Student: The target is a carboxymuconolactone decarboxylase family protein from Chengkuizengella sp. 2205SS18-9, possibly just one domain: MLDLSTELSGVFNQFYEKTIEGESLSEKEKVVAILTAATILGDKDTLKNIVISAKQLGFTNEQLGQINGITIAIRGQHLKNQFHVKVENKQANSCCQ

The starting nanobody is: QVQLVESGGGLVQAGGSLRLSCTASGRTSSIYAMAWFRQAPGKEREFLATVSRFGLKIYYMDSVKGRFTISRDKGKNTVYLQMDSLKPEDTAVYYCTAREAGEEEYQYWGQGTQVTVSS

A model of the two together, with the target as the first chain:
């Protein structure tokens, strides 16, 4: 629906492309950021394309797996915390799991 | 500032395949997106497909979707157009183009390569 506003769509496109072009991050750091964001969003097309770009930049399968694994781990911890159930602690030095 | 050179054009029979290549030189770090256009005799220039940095946007016009595939090799500063299931109406001069981030128009153009599809 943003495309109904030529002005706002144009401003967003400039923001988007100039953000990706920014020089504060290396090419590899950009790949990590894009891969993580696309994984969270479930954007399968971006995921497919960013993996191709990553391999061209020299990322290994193990590196890509770790990046994805970190994303899954953090999302999984969020899900675990969302359904947290208080457990009564009767031991003074007991620690959570 | 950016020079683009196409190759791979030629004569091919209908139903055949052809792969176009385009190599960029000069200030290639300024390129955000590369695209292919074509122009058939007596017709206006037609946008076909584009691929942006990191493959974040890949787009095809409906007339070529499913038959043409655009791809980019950053290490060689090269964009490709794989053309399958070619038809006589695909006969045209094919242009490689590029643009910088935030620009609406493609600023850099190659000389073009002729593709001729015979029946």
């Amino acid at each position: 629906m943003l495309d109904l506003s030529t002005e706002l769509s144009g401003v967003f496109n400039q923001f988007y492309e100039k953000t990706i072009e920014g020089e504060s991050l290396s090419e590899k750091e950009k790949v990590v950021a894009i891969l993580t964001a696309a994984t969270i969003l479930g954007d399968k097309d971006t995921l497919k394309n960013i993996v191709i770009s990553a391999k061209q930049l020299g990322f290994t399968n193990e590196q890509l797996g770790q990046i994805n694994g970190i994303t899954i781990a953090i999302r999984g911890q969020h899900l675990k915390n969302q359904f947290h159930v208080k457990v009564e602690n009767k031991q003074a030095n007991s620690c959570c799991q | 500032q950016v020079q683009l050179v196409e190759s791979g054009g030629g004569l091919v029979q209908a139903g055949g395949s052809l792969r176009l290549s385009c190599t960029a030189s000069g200030r290639t770090s300024s390129i955000y997106a590369m695209a292919w256009f074509r122009q058939a005799p007596g017709k206006e220039r037609e946008f076909l497909a584009t691929v942006s940095r990191f493959g974040l946007k890949i787009y095809y016009m409906d007339s070529v979707k499913g038959r043409f595939t655009i791809s980019r090799d950053k290490g060689k500063n090269t964009v490709y157009l794989q053309m399958d299931s070619l038809k006589p109406e695909d006969t045209a001069v094919y242009y490689c183009t590029a643009r910088e981030a935030g620009e609406e128009e493609y600023q850099y153009w190659g000389q073009g390569t002729q593709v001729t599809v015979s029946s």

How does it sit?

Tutor: Every structure and binding change here comes from computer prediction, with nothing measured experimentally. Numbering runs sequentially along each chain, without an antibody scheme.

The nanobody lies against target helices. Its CDR2 loop covers a hydrophobic patch around Ile20 and Ile34, while CDR1 and CDR3 meet the target's acidic Glu17. Framework Arg72 makes a backbone hydrogen bond with target Gln56.

Student: The first candidate combines Y32N, R53N, F54R and I58Q. What do the original residues touch?

Tutor: Tyr32 rests on target Glu17 and Ile20. Arg53 forms salt bridges with target Glu21 and Glu27, close to the like-charged Lys30. Phe54 lies against target Ile20, Lys30, Val31, Ile34 and Ile50, and Ile58 grazes target Asn49.

The combination is expected to hurt badly, leaving no reliable pose. Putting a charge on the hydrophobic patch may contribute, but no mutation can be singled out.

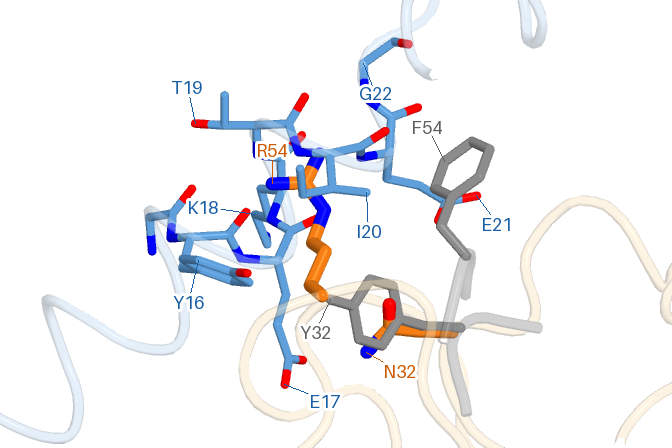
F54R and Y32N overlaid on the earlier pose near target Glu17, Ile20 and Glu21, with old side chains gray, new ones orange and target residues blue. Only one of the repeated predictions is pictured each time, with dashes for its possible hydrogen bonds; the text goes by what most predictions agree on, which may be fewer bonds.

Student: What about Y32R alone, replacing the ring on target Glu17 and Ile20?

Tutor: Predicted affinity falls sharply, and the binder's placement becomes uncertain. Nearby acids might seem to invite arginine, but charge apparently cannot substitute for the ring's flat surface.

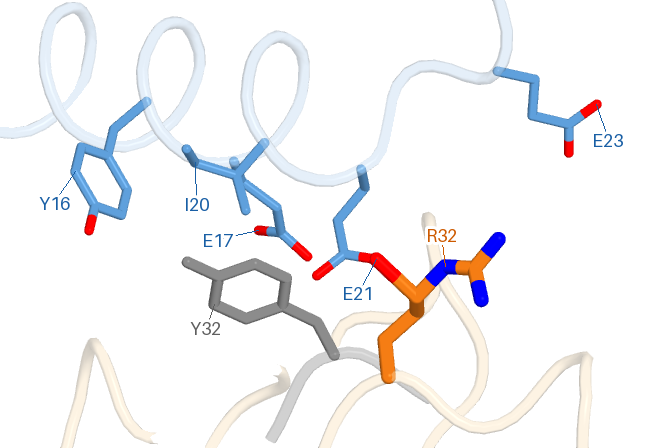
Y32R beside target Glu17, Ile20 and Glu21.

Student: And the uncharged Y32Q at the same spot?

Tutor: That is also a large predicted loss, without a dependable pose. Two flexible polar replacements fare alike, suggesting that tyrosine's rigid shape matters.

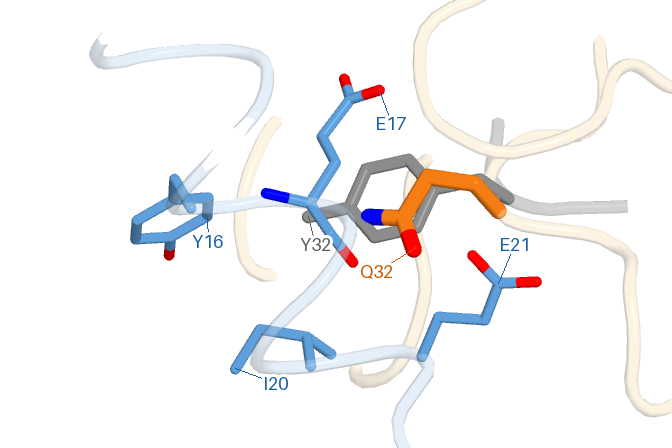
Y32Q beside target Tyr16, Glu17 and Ile20.

Student: Leu56 nestles against target Tyr16, Ile20 and Ile34. What does L56S do?

Tutor: It is predicted to bind far worse, with no settled position. Small, polar serine probably leaves that greasy surface uncovered.

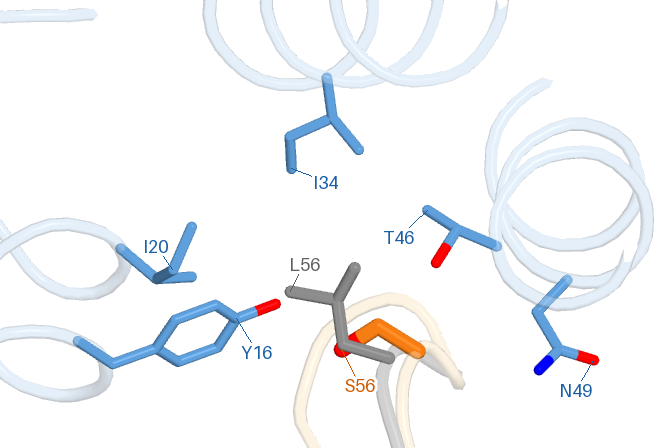
L56S near target Tyr16, Ile20 and Ile34.

Student: Take Y32S, R53S, G55Y and I58T together. Besides the contacts you described, Gly55 has a backbone hydrogen bond with target Asn49.

Tutor: The set is predicted to be strongly deleterious, and no trustworthy complex emerges. Losing the ring and salt bridges could matter, as could tyrosine's bulk at 55.

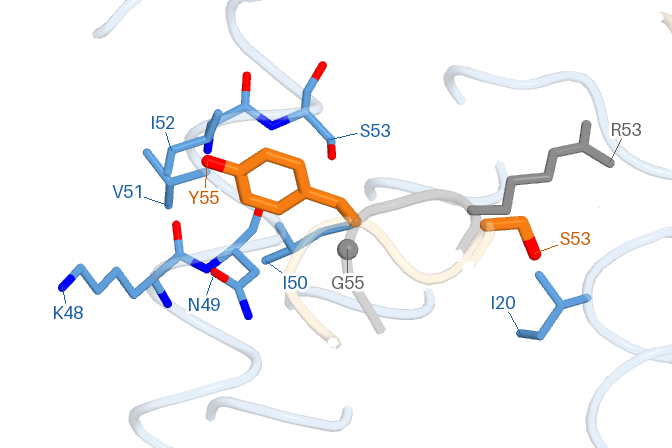
G55Y and R53S overlaid on the earlier pose near target Ile20, Asn49 and Ser53.

Student: How about R53G, F54Q, R99T and G102R?

Tutor: Beyond those CDR2 contacts, this alters Arg99's salt bridge and Gly102's backbone hydrogen bond, both with target Glu17. Predicted affinity drops steeply and the pose is unresolved, perhaps because hydrophobic and charged contacts go at once.

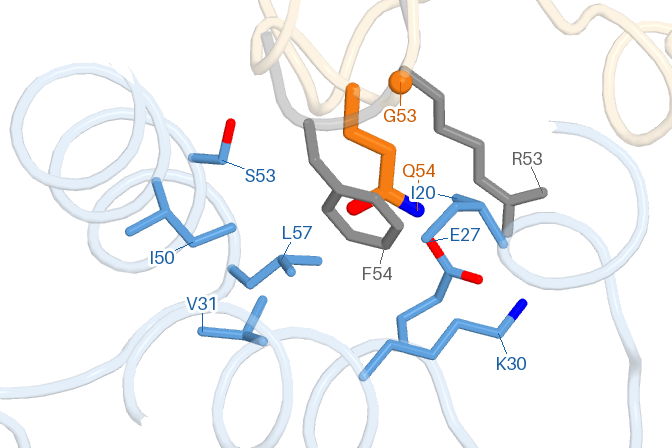
F54Q and R53G overlaid on the earlier pose near target Ile20, Glu27 and Lys30.

Student: Lys57 has no lasting contact with the target. How does K57L fare?

Tutor: It is expected to hurt greatly, with no convincing pose. The contacts do not explain why.

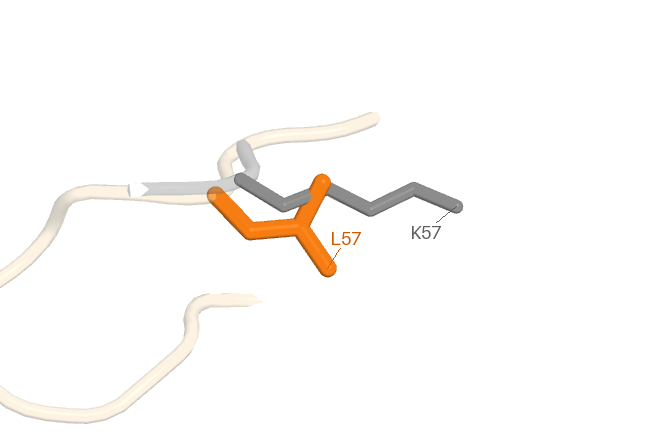
K57L overlaid on the earlier pose, with no target residue close enough to draw.

Student: R99K changes the residue paired with target Glu17. What happens?

Tutor: It is predicted to be neutral. Lysine keeps the salt bridge, so either positive side chain seems adequate. The running best keeps Arg99.

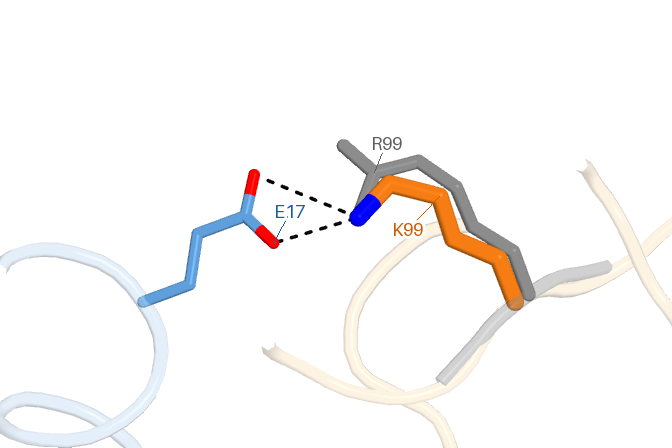
R99K beside target Glu17.

Student: And E104D, where the glutamate makes no consistent target contact?

Tutor: Predicted affinity is essentially unchanged. Aspartate keeps the charge and likewise stays off the target. It is not adopted.

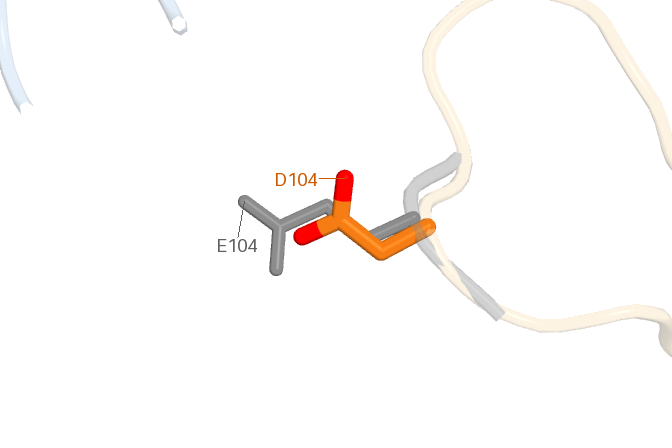
E104D, with no target residue close enough to draw.

Student: Consider S29Y, R53E, L56T and G102H. Ser29 brushes target Glu21, and the others hold the acids and hydrophobic patch.

Tutor: The predicted loss is large, and the binder finds no clear placement. Glutamate at 53 could repel target Glu21 and Glu27, though its share is unknown.

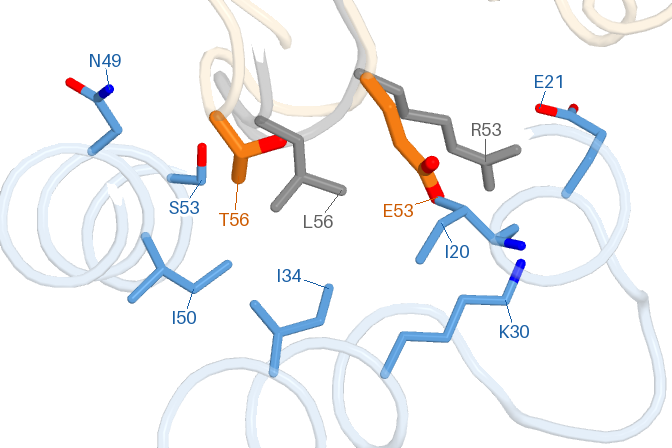
L56T and R53E overlaid on the earlier pose near target Ile20, Glu21 and Ile34.

Student: L56V keeps a hydrophobic residue by target Tyr16, Ile20 and Ile34. What is the result?

Tutor: It is predicted to bind much worse, with no reliable pose. Valine is shorter and branches nearer the backbone. Taken with serine, this suggests that leucine's reach matters.

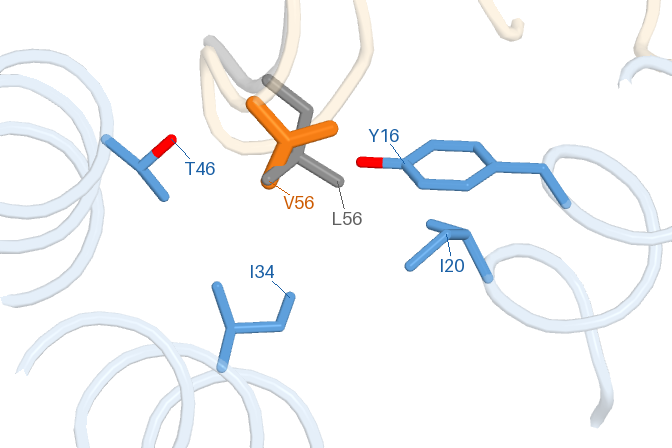
L56V near target Tyr16, Ile20 and Ile34.

Student: What of S30D, G55N, L56F and A101R?

Tutor: Ser30 has no regular target contact, Gly55 bonds to target Asn49, Leu56 covers the patch, and Ala101 touches target Glu17 and Glu21. Predicted affinity falls heavily, leaving the pose uncertain. Crowding at 56 or 101 is one possible cause.

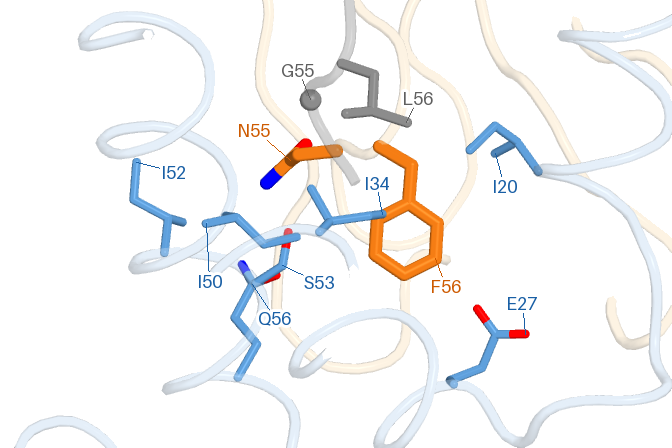
L56F and G55N near target Ile20, Ile34 and Ser53.

Student: Y32R, G55S, I58M and A101L change residues facing target Glu17, Ile20, Glu21 and Asn49. How do they fare?

Tutor: They are predicted to be very deleterious, with no credible pose. Y32R does that alone, so we learn little about the others.

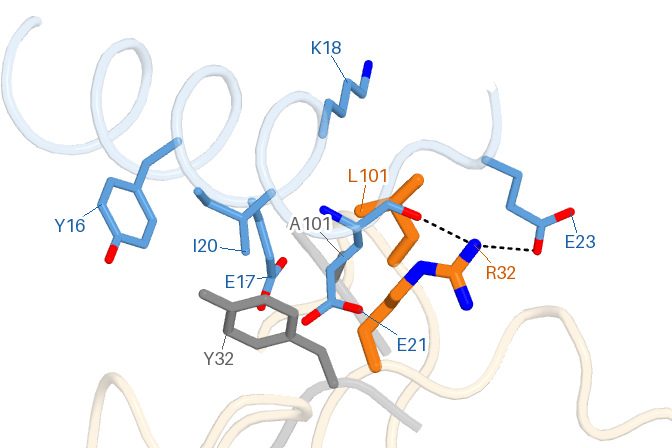
Y32R and A101L near target Glu17, Ile20 and Glu21.

Student: What about S30R, F54L, G55H and Q107P? Phe54 covers the patch, Gly55 bonds to target Asn49, and Ser30 and Gln107 lack stable contacts.

Tutor: This candidate is predicted to bind better and becomes the running best, carrying all four mutations forward.

His55 packs against target Asn49 and Ile52, keeps the backbone bond with Asn49, and adds side-chain and backbone hydrogen bonds with target Ser53. Leu54 covers less than phenylalanine, touching target Lys30 and Ser53 and retaining a backbone bond with the latter. Arg30 just reaches target Glu21, and Pro107 stays clear. Ile58 now leans on target Asn49, and Ala101 on target Lys18.

Histidine's ring can both pack and hydrogen-bond, making it a plausible contributor, but its effect is not isolated.

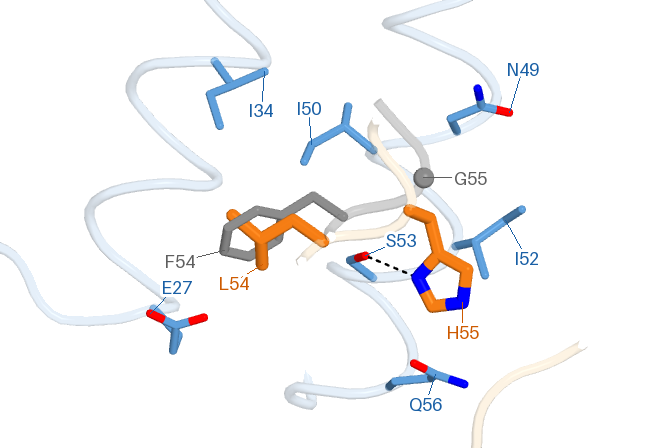
F54L and G55H near target Asn49, Ile52 and Ser53.

Student: From there, what do L54F, H55N, L56F and A101R do? They replace those new CDR2 residues, the leucine on target Ile20 and Ile34, and the alanine on target Glu17, Lys18 and Glu21.

Tutor: They bring a large predicted loss and no dependable pose. The same residues at these positions appear in the earlier S30D candidate, so something among them probably fits poorly.

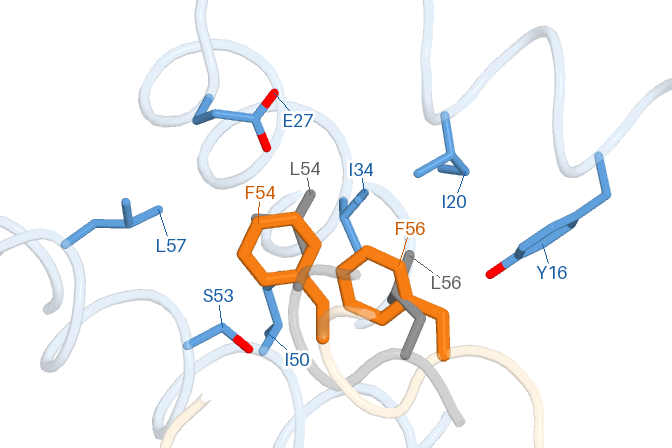
L54F and L56F near target Ile20, Ile34 and Ile50.

Student: In the running best, Arg53 pairs with target Glu27 but remains near target Lys30. What does R53Y do?

Tutor: Predicted affinity rises, and Tyr53 joins the running best. It lies against target Ile20, Glu21 and Glu27 and hydrogen-bonds with Glu27 and Lys30. Meanwhile Tyr32 loses touch with target Ile20, and Ala101 with target Lys18.

A hydroxyl can both donate and accept hydrogen bonds, which suits a neighboring acid and base. Added packing and relief of charge repulsion probably outweigh the lost salt bridge.

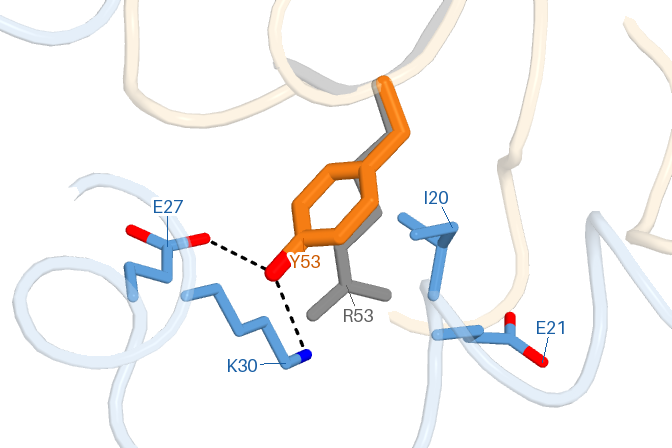
R53Y among target Ile20, Glu21, Glu27 and Lys30.

Student: And Y53R, L54Y, H55G and E103R? These change that tyrosine, the residues around target Ser53, and a glutamate skimming target Glu17.

Tutor: The candidate is predicted to bind far worse and is set aside. Arg53 regains its salt bridge with target Glu27 and its uneasy proximity to Lys30. Gly55 keeps only the backbone bond with target Asn49, Arg103 hardly reaches target Glu17, and framework Lys74 loses contact with target Gln56.

Tyr54 spreads across the hydrophobic patch and hydrogen-bonds with target Glu27, while Tyr32 regains target Ile20. Those additions apparently cannot offset the losses, although the individual effects are unresolved.

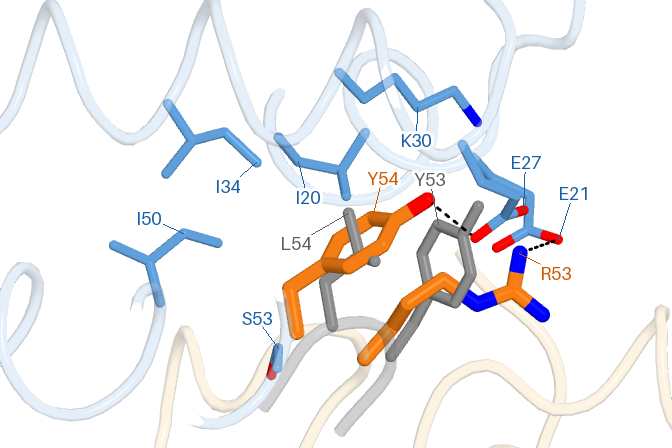
L54Y and Y53R near target Ile20, Glu27, Lys30 and Ile34.

Student: Which design is best overall?

Tutor: The one carrying S30R, R53Y, F54L, G55H and Q107P. It is predicted to bind far better than the start, with a confidently modelled interface. Its sequence is: QVQLVESGGGLVQAGGSLRLSCTASGRTSRIYAMAWFRQAPGKEREFLATVSYLHLKIYYMDSVKGRFTISRDKGKNTVYLQMDSLKPEDTAVYYCTAREAGEEEYPYWGQGTQVTVSS

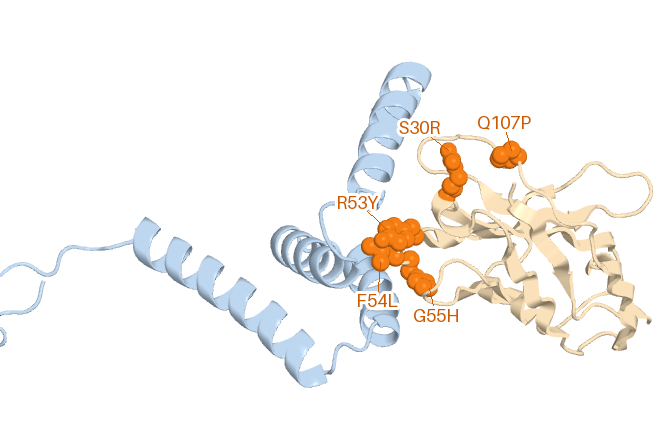
The final complex, with the target pale blue, the binder pale orange and side chains differing from the start as orange spheres.

Student: What does this target want from a binder?

Tutor: The predictions favor an interface centered on CDR2. Tyrosine at 53 links target Glu27 and Lys30, and leucine at 56 covers target Ile20 and Ile34. Leu54 and His55 engage the region around target Ser53, though their support comes only from combined mutations. Target Glu17 is best met by Tyr32 and a positive residue at 99, with Ala101 and Gly102 alongside.

They disfavor flexible polar replacements at 32, shorter side chains at 56, and leucine in place of Lys57, despite its lack of contacts. At 53, where the target presents opposite charges together, they prefer the neutral, hydrogen-bonding ring to arginine's salt bridge.